# A two-helix minibinder against a Colletotrichum Rx N-terminal domain-containing protein

The starting design has 64 residues, forming two helices joined by a loop. It lies against a mostly helical target, an Rx N-terminal domain-containing protein from Colletotrichum.

Target: MAEVLGLVSSVIAVVDMAGKVGSASFKLMRLWNEVKEVPVMLYEKAERIRDLEEFLDDIENQMAKNMLPEAVCNMARLQKHIAKARGALTNLQEMVDHLRAKVNADQRGLKRRFASTKVLLKKDEWKDLDTKLDSALYLFSIAQTQYLMVSNACNF

Starting binder: VTKKEVEKWLKEQEKVVKQLNKLAKKVKKAGSISKEVNLRIMKLVIKFMKVQIKIEGGFAELSQ

The predicted pose of the binder on its target:
Amino acid sequence: MAEVLGLVSSVIAVVDMAGKVGSASFKLMRLWNEVKEVPVMLYEKAERIRDLEEFLDDIENQMAKNMLPEAVCNMARLQKHIAKARGALTNLQEMVDHLRAKVNADQRGLKRRFASTKVLLKKDEWKDLDTKLDSALYLFSIAQTQYLMVSNACNF
Amino acid sequence: VTKKEVEKWLKEQEKVVKQLNKLAKKVKKAGSISKEVNLRIMKLVIKFMKVQIKIEGGFAELSQ
Repeated sequence: MAEVLGLVSSVIAVVDMAGKVGSASFKLMRLWNEVKEVPVMLYEKAERIRDLEEFLDDIENQMAKNMLPEAVCNMARLQKHIAKARGALTNLQEMVDHLRAKVNADQRGLKRRFASTKVLLKKDEWKDLDTKLDSALYLFSIAQTQYLMVSNACNF
Repeated sequence: VTKKEVEKWLKEQEKVVKQLNKLAKKVKKAGSISKEVNLRIMKLVIKFMKVQIKIEGGFAELSQ
């Protein structure tokens, strides 16, 4: 019974976090349309992306074969990862909202003084955004992974 | 990767999120989750994550 209530709250949290990631991703795309130059980000994500893709493929295959592990249902661990992911997503949302407000204000000033409406962000601002984005997506992927494992173990 | 491709993936992800929100509302109202609804949510979460990987890769490539 307590495991069922914990799973219900976890589903709601994961879906809410997915919505927040989607909103942040959309806002980031809009921000990139409004800046003059997008600096080269030197951070390499290829290995992390490959690892996550392989894990998702494994989970999807195990679901199709009904072979997901019935290991320990660890709701406490899931809730801990959800809390970490939620905090990182909040920080990301605040950074994205801050940068968008700055770009909008600077863009208004440019329209009054110059023909160009594209805004220039500083290299440090781009690095801070990249760091927060990377942290949020990493922690969210861990929380989603833990949800998939707990959901299969506890409810069946 | 182009900006148009990333925008397409963002729209695809928005549709997945809408489906997840509909199911989450059903779960919240019922106070419980059936096996069938749980499997549908798990499949949609996997789809969300796969699309997000494409979006994240696209952001990294566009920033180069």

Helix 1 rests on a largely nonpolar strip of the target, from Val8 to Met29. Helix 2 sets hydrophobic side chains among the target's Leu56, Met63, Phe140 and Leu148, and its Lys50 forms salt bridges with target Asp57 and Glu60.

All structures and effects here are model predictions, untested by experiment. Each mutant is compared with the parent sequence, the best design up to that point. Its edits are dropped unless stated otherwise.

## The Met29 patch and the face of helix 2

If the binder is edited by L10I+I55H, it is predicted to bind much less strongly. Leu10 in helix 1 covers target Ser25, Phe26 and Met29, whereas isoleucine misses Ser25. Binder position 55 only grazes Ser25 with either side chain. Both edits put poorer helix formers into helices, and either could be responsible.

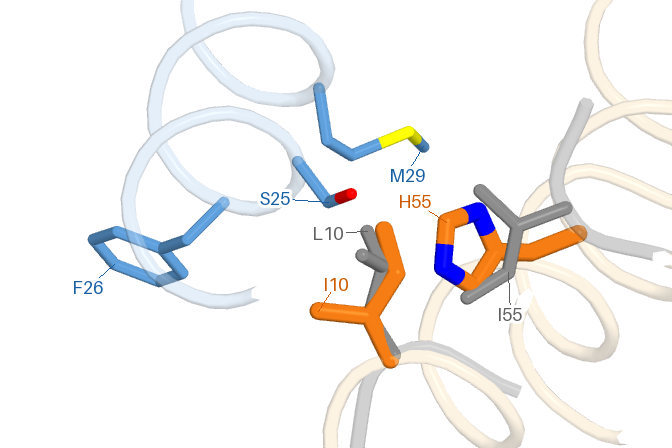
L10I+I55H beside target Ser25, Phe26 and Met29, with old side chains gray, new ones orange and target residues blue. Throughout, dashed lines are the polar contacts of just the one model drawn; only those that persist from model to model count as bonds in the text.

The I33L+N38F mutant looks like a large step backward in the model, which finds no reliable placement for it. The loop's Ile33 has only glancing contacts, but Asn38 in helix 2 hydrogen-bonds to target Tyr147 and Ser151. Phenylalanine cannot make those bonds, although the loop edit may also contribute.

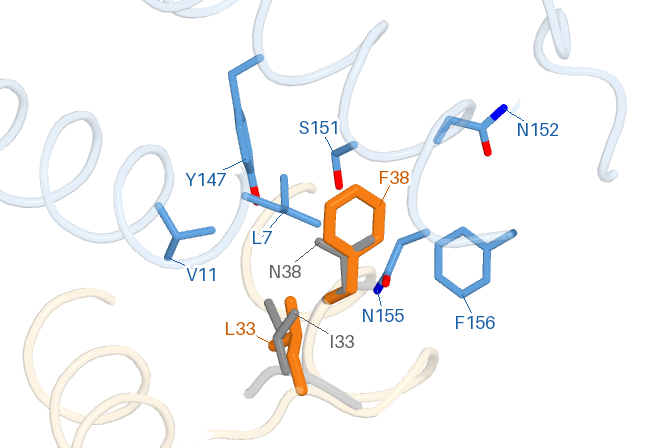
I33L+N38F laid onto the parent's pose, near target Leu7, Val11, Tyr147 and Ser151.

For K3R, predicted affinity is essentially flat. Arginine keeps the charge and the contact with target Met29 at the start of helix 1. It adds a hydrogen bond to target Asn33, which may be worth little at a wet edge.

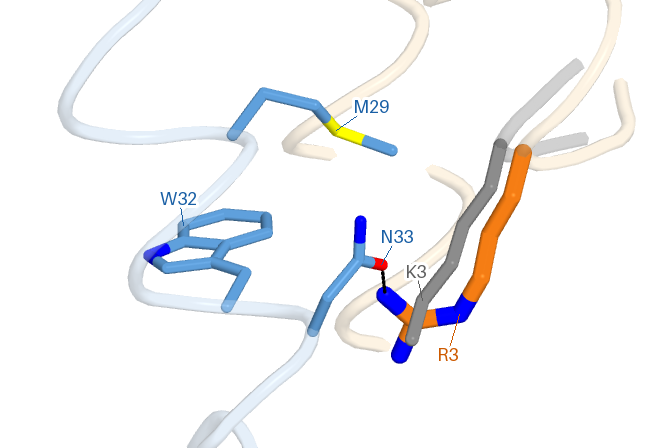
K3R with target Met29, Trp32 and Asn33.

It would seem that M49Y leaves predicted affinity far lower. Met49, midway along helix 2, fits against target Leu56, Ser141 and Gln144. Tyrosine keeps these, adds Phe140 and hydrogen-bonds to the target backbone, but the binder's Asn38, Ile41 and Ile46 each lose a contact. The rigid ring probably disturbs how the helix seats.

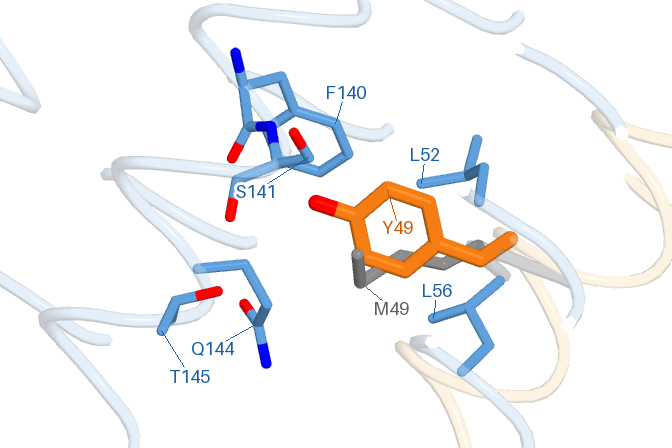
M49Y among target Leu56, Phe140, Ser141 and Gln144.

## Along both helices

With A60I, the binder is expected to bind more strongly. Ala60, near the end of helix 2, scarcely reaches target Lys45. Isoleucine packs against target Met41, Lys45 and Ala46, and the extra nonpolar surface plausibly outweighs some contacts lost earlier in the helix. A60I joins the parent sequence.

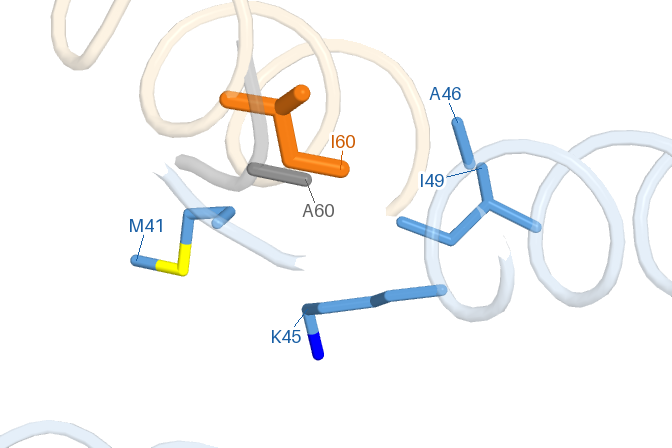
A60I with target Met41, Lys45, Ala46 and Ile49.

The I41N mutant looks like a major setback in the predictions. Ile41 in helix 2 packs against target Val11, whereas asparagine hydrogen-bonds to target Gln144. The binder shifts, and its Asn38 loses the bonds to target Tyr147 and Ser151. The new polar contact appears a poor substitute for hydrophobic packing.

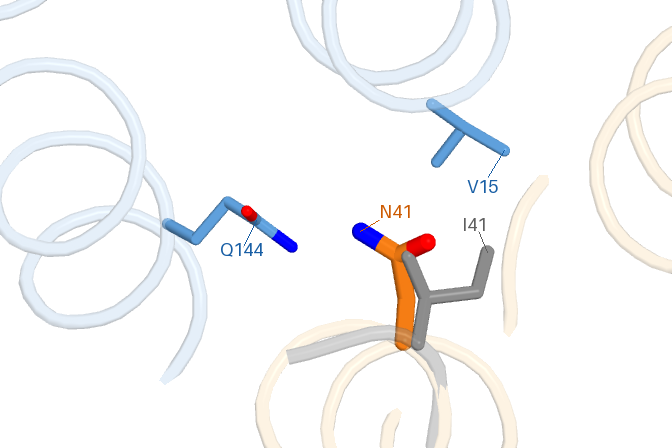
I41N near target Val15 and Gln144, with the old binder laid onto the new pose.

For K8E+Q13E, computed affinity goes down. In helix 1, position 8 makes no lasting target contact and position 13 only brushes target Gly22 and Ser25, before and after. The binder becomes more negative, and its Glu56 now lies near target Asp134. Repulsion is possible, but the edited residues' own contacts do not explain the loss.

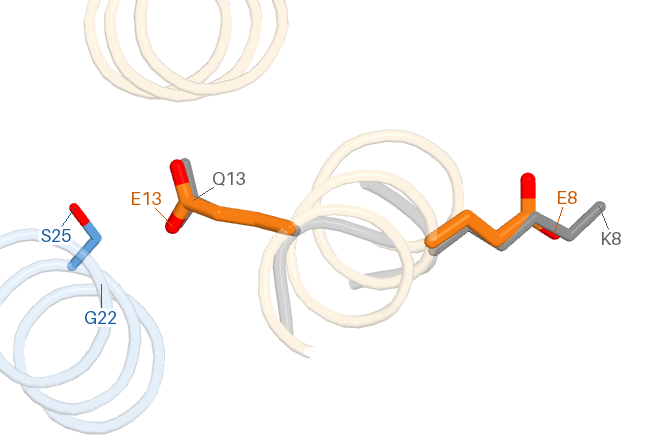
K8E+Q13E, shown with target Gly22 and Ser25.

L20W+S63F seems to leave predicted affinity where it was. In helix 1, Trp20 extends leucine's contact with target Val15 to Val14 and Ala18. At the end of helix 2, Phe63 keeps target Trp32 and Val38 and adds Met29, but gives up serine's hydrogen bond to the target's Met41 backbone. Gains and losses may cancel.

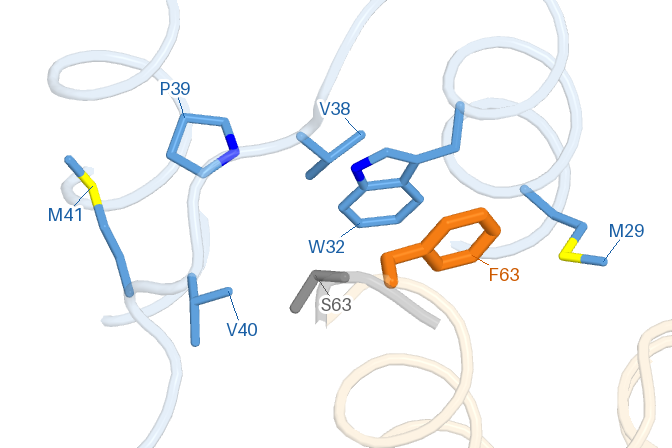
S63F with target Met29, Trp32, Val38 and Met41.

## The loop and the Val15 and Leu148 patches

Edited by S34L+M42F, the binder is predicted to bind far less strongly, and it has no dependable pose. The loop's Ser34 hardly meets target Phe156, while Met42 in helix 2 lies against target Tyr147 and Leu148. Either a disturbed loop or a crowded aromatic ring could account for this.

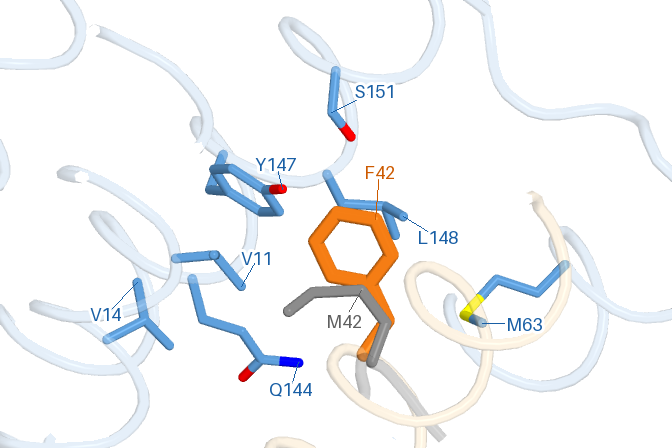
M42F laid onto the parent's pose, near target Met63, Gln144, Tyr147 and Leu148.

The S34A mutant looks like a severe step backward in the model, again without a trustworthy pose. A faint contact with target Phe156 cannot explain that. Ser34 directly precedes helix 2, where a serine hydroxyl can cap the helix by accepting a backbone hydrogen bond, so its role may be structural.

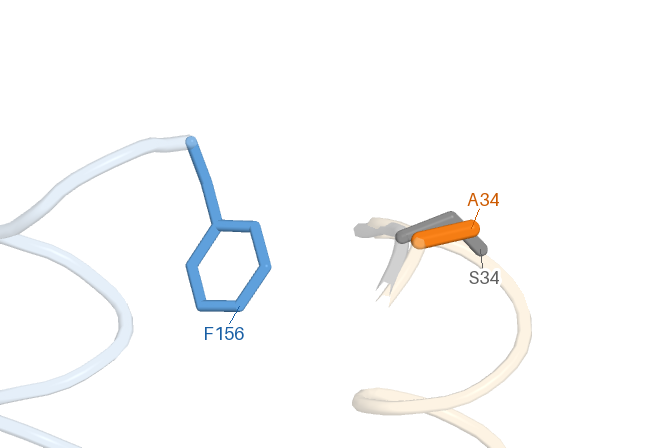
S34A laid onto the parent's pose, beside target Phe156.

For L20F+I46M, predicted affinity drops sharply. Phe20 keeps target Val15 and adds Ala18. In helix 2, Met46 keeps target Glu60 and trades Met63 for Leu56 and Leu148, while binder Lys50 loses its salt bridge to target Asp57. The earlier tolerance of Trp20 casts some suspicion on I46M, but neither edit is tested alone.

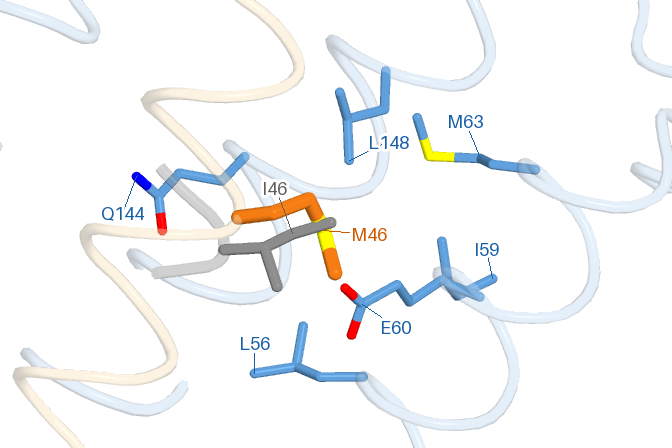
I46M among target Leu56, Glu60, Met63 and Leu148.

It would seem that S34L alone leaves predicted affinity far lower, with no reliable pose. It is therefore enough to explain the S34L+M42F result. Both a small and a large nonpolar replacement fare badly, which suggests that the hydroxyl matters more than size or the slight touch on target Phe156.

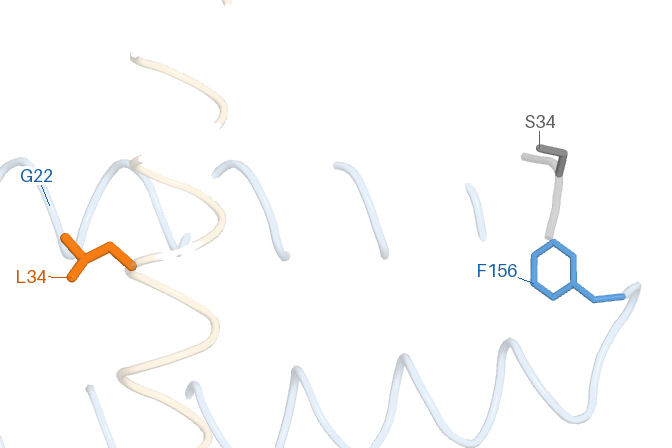
S34L laid onto the parent's pose, with target Gly22 and Phe156.

## Helix 1 and the middle of helix 2

If the binder is edited by W9L+I55V, it is predicted to bind more strongly. Neither Trp9 nor Leu9 in helix 1 touches the target consistently, and Val55 in helix 2 only skims target Ser25, as isoleucine did. Elsewhere, binder Ile41 and Met42 regain target Tyr147 and Met63, respectively, while other contacts lapse. The effect may be indirect, perhaps through the binder's internal packing. Both edits enter the parent sequence.

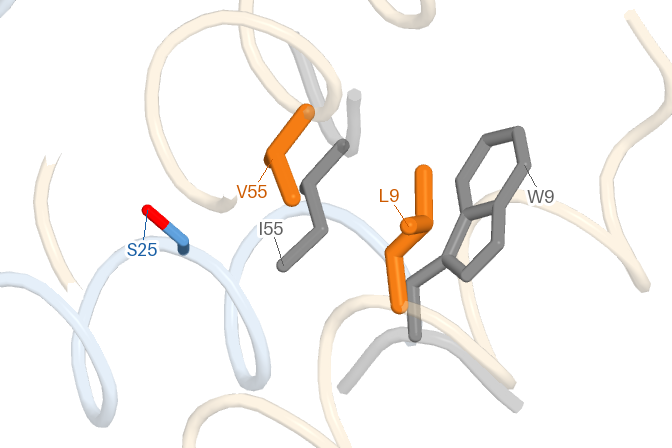
W9L+I55V, shown with target Ser25.

The I33D+I46W mutant looks much weaker in the predictions. Aspartate gives up the loop's packing against target Leu7 and Val11 and brings a charge to a nonpolar patch. Trp46 keeps target Leu56, Ile59 and Glu60 but exchanges Leu148 for Gln144, and neighbouring binder residues lose contacts. Either the charge or the bulk could be the cause.

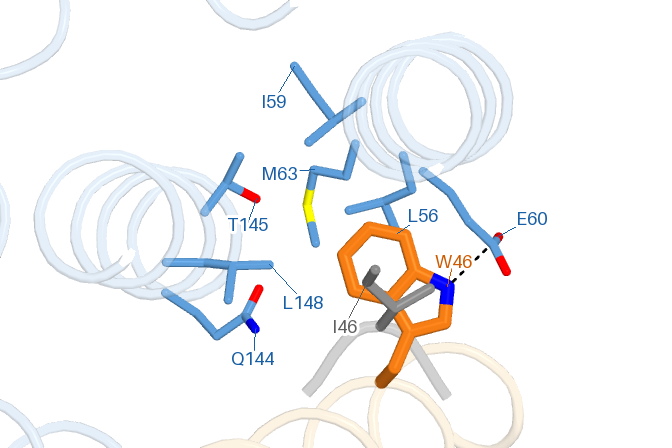
I46W among target Leu56, Ile59, Glu60, Gln144 and Leu148.

For A24W, computed affinity falls steeply, and the model cannot place the binder with confidence. Ala24 in helix 1 sits directly against target Val15, probably leaving no room for an indole ring.

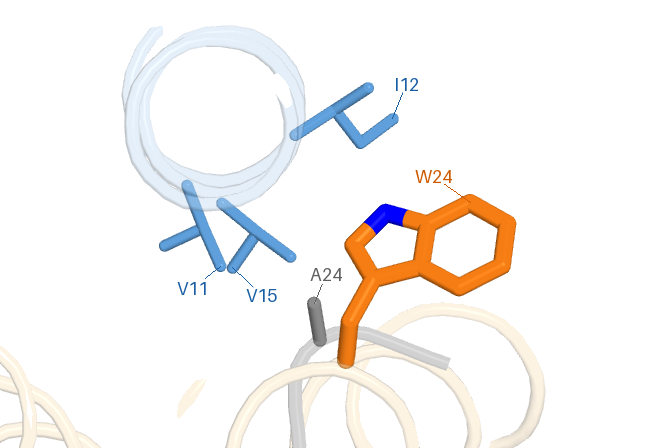
A24W laid onto the parent's pose, near target Val11, Ile12 and Val15.

N21Q appears to leave predicted affinity lower. The longer side chain turns helix 1's marginal touch on target Val15 into real packing, yet binder Lys43 and Met49 lose target Met63 and Leu52, respectively. The contacts give no clear reason for the decline.

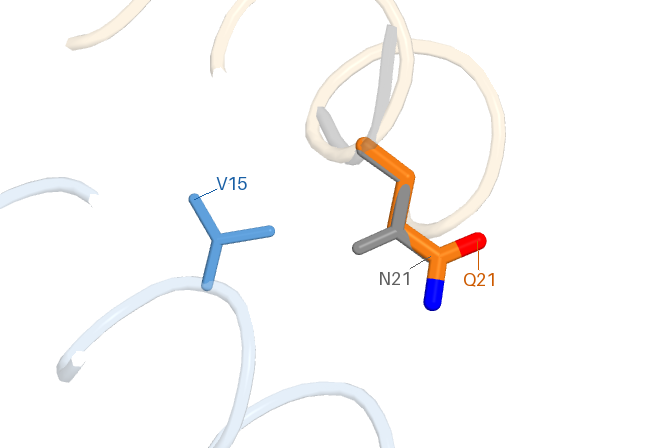
N21Q beside target Val15.

With M42Y, the binder is expected to bind much less strongly. Tyrosine keeps methionine's contacts with target Met63 and Leu148, reaches Ile59 and hydrogen-bonds to Gln144. However, binder Ile41, Val45 and Ile46 each lose a contact. As at position 49, a ring in place of flexible methionine seems to unsettle its neighbours.

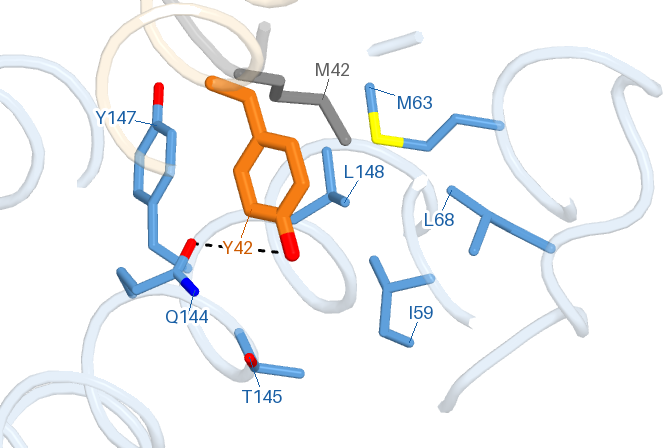
M42Y among target Ile59, Met63, Gln144 and Leu148.

## The final design

The best design carries W9L+I55V+A60I. It is predicted to bind far better than the start, with a confidently modelled interface in which its Ile60 now rests against target Tyr43.

Final binder: VTKKEVEKLLKEQEKVVKQLNKLAKKVKKAGSISKEVNLRIMKLVIKFMKVQIKVEGGFIELSQ

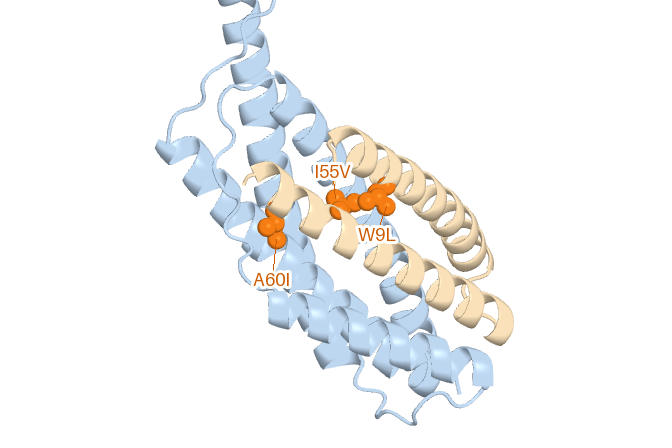
The final complex, with the target pale blue, the binder pale orange and side chains that differ from the start as orange spheres.

## What this target wants

The predictions favor a hydrophobic face on binder helix 2, with isoleucine at 41 and 46, flexible methionine at 42 and 49, and a nonpolar side chain larger than alanine at 60. Binder Phe48, Ile53 and Phe59 and the Lys50 salt bridges also carry the modelled interface, though none is varied.

On helix 1, the model favors small Ala24 against target Val15 and keeps Asn21. In the loop it favors Ser34, probably as a helix cap. The binder's Leu10, Ile33, Asn38 and Ile46 are worth retaining, and Leu9 and Val55 worth adopting together, although all this evidence comes from paired edits.

The edits to avoid are tyrosine at binder positions 42 and 49, tryptophan at 24, asparagine at 41 and loss of the hydroxyl at 34. Added negative charge on helix 1 also deserves caution. On this target, extra contacts at an edited residue often accompany lower predicted affinity when the surrounding packing suffers.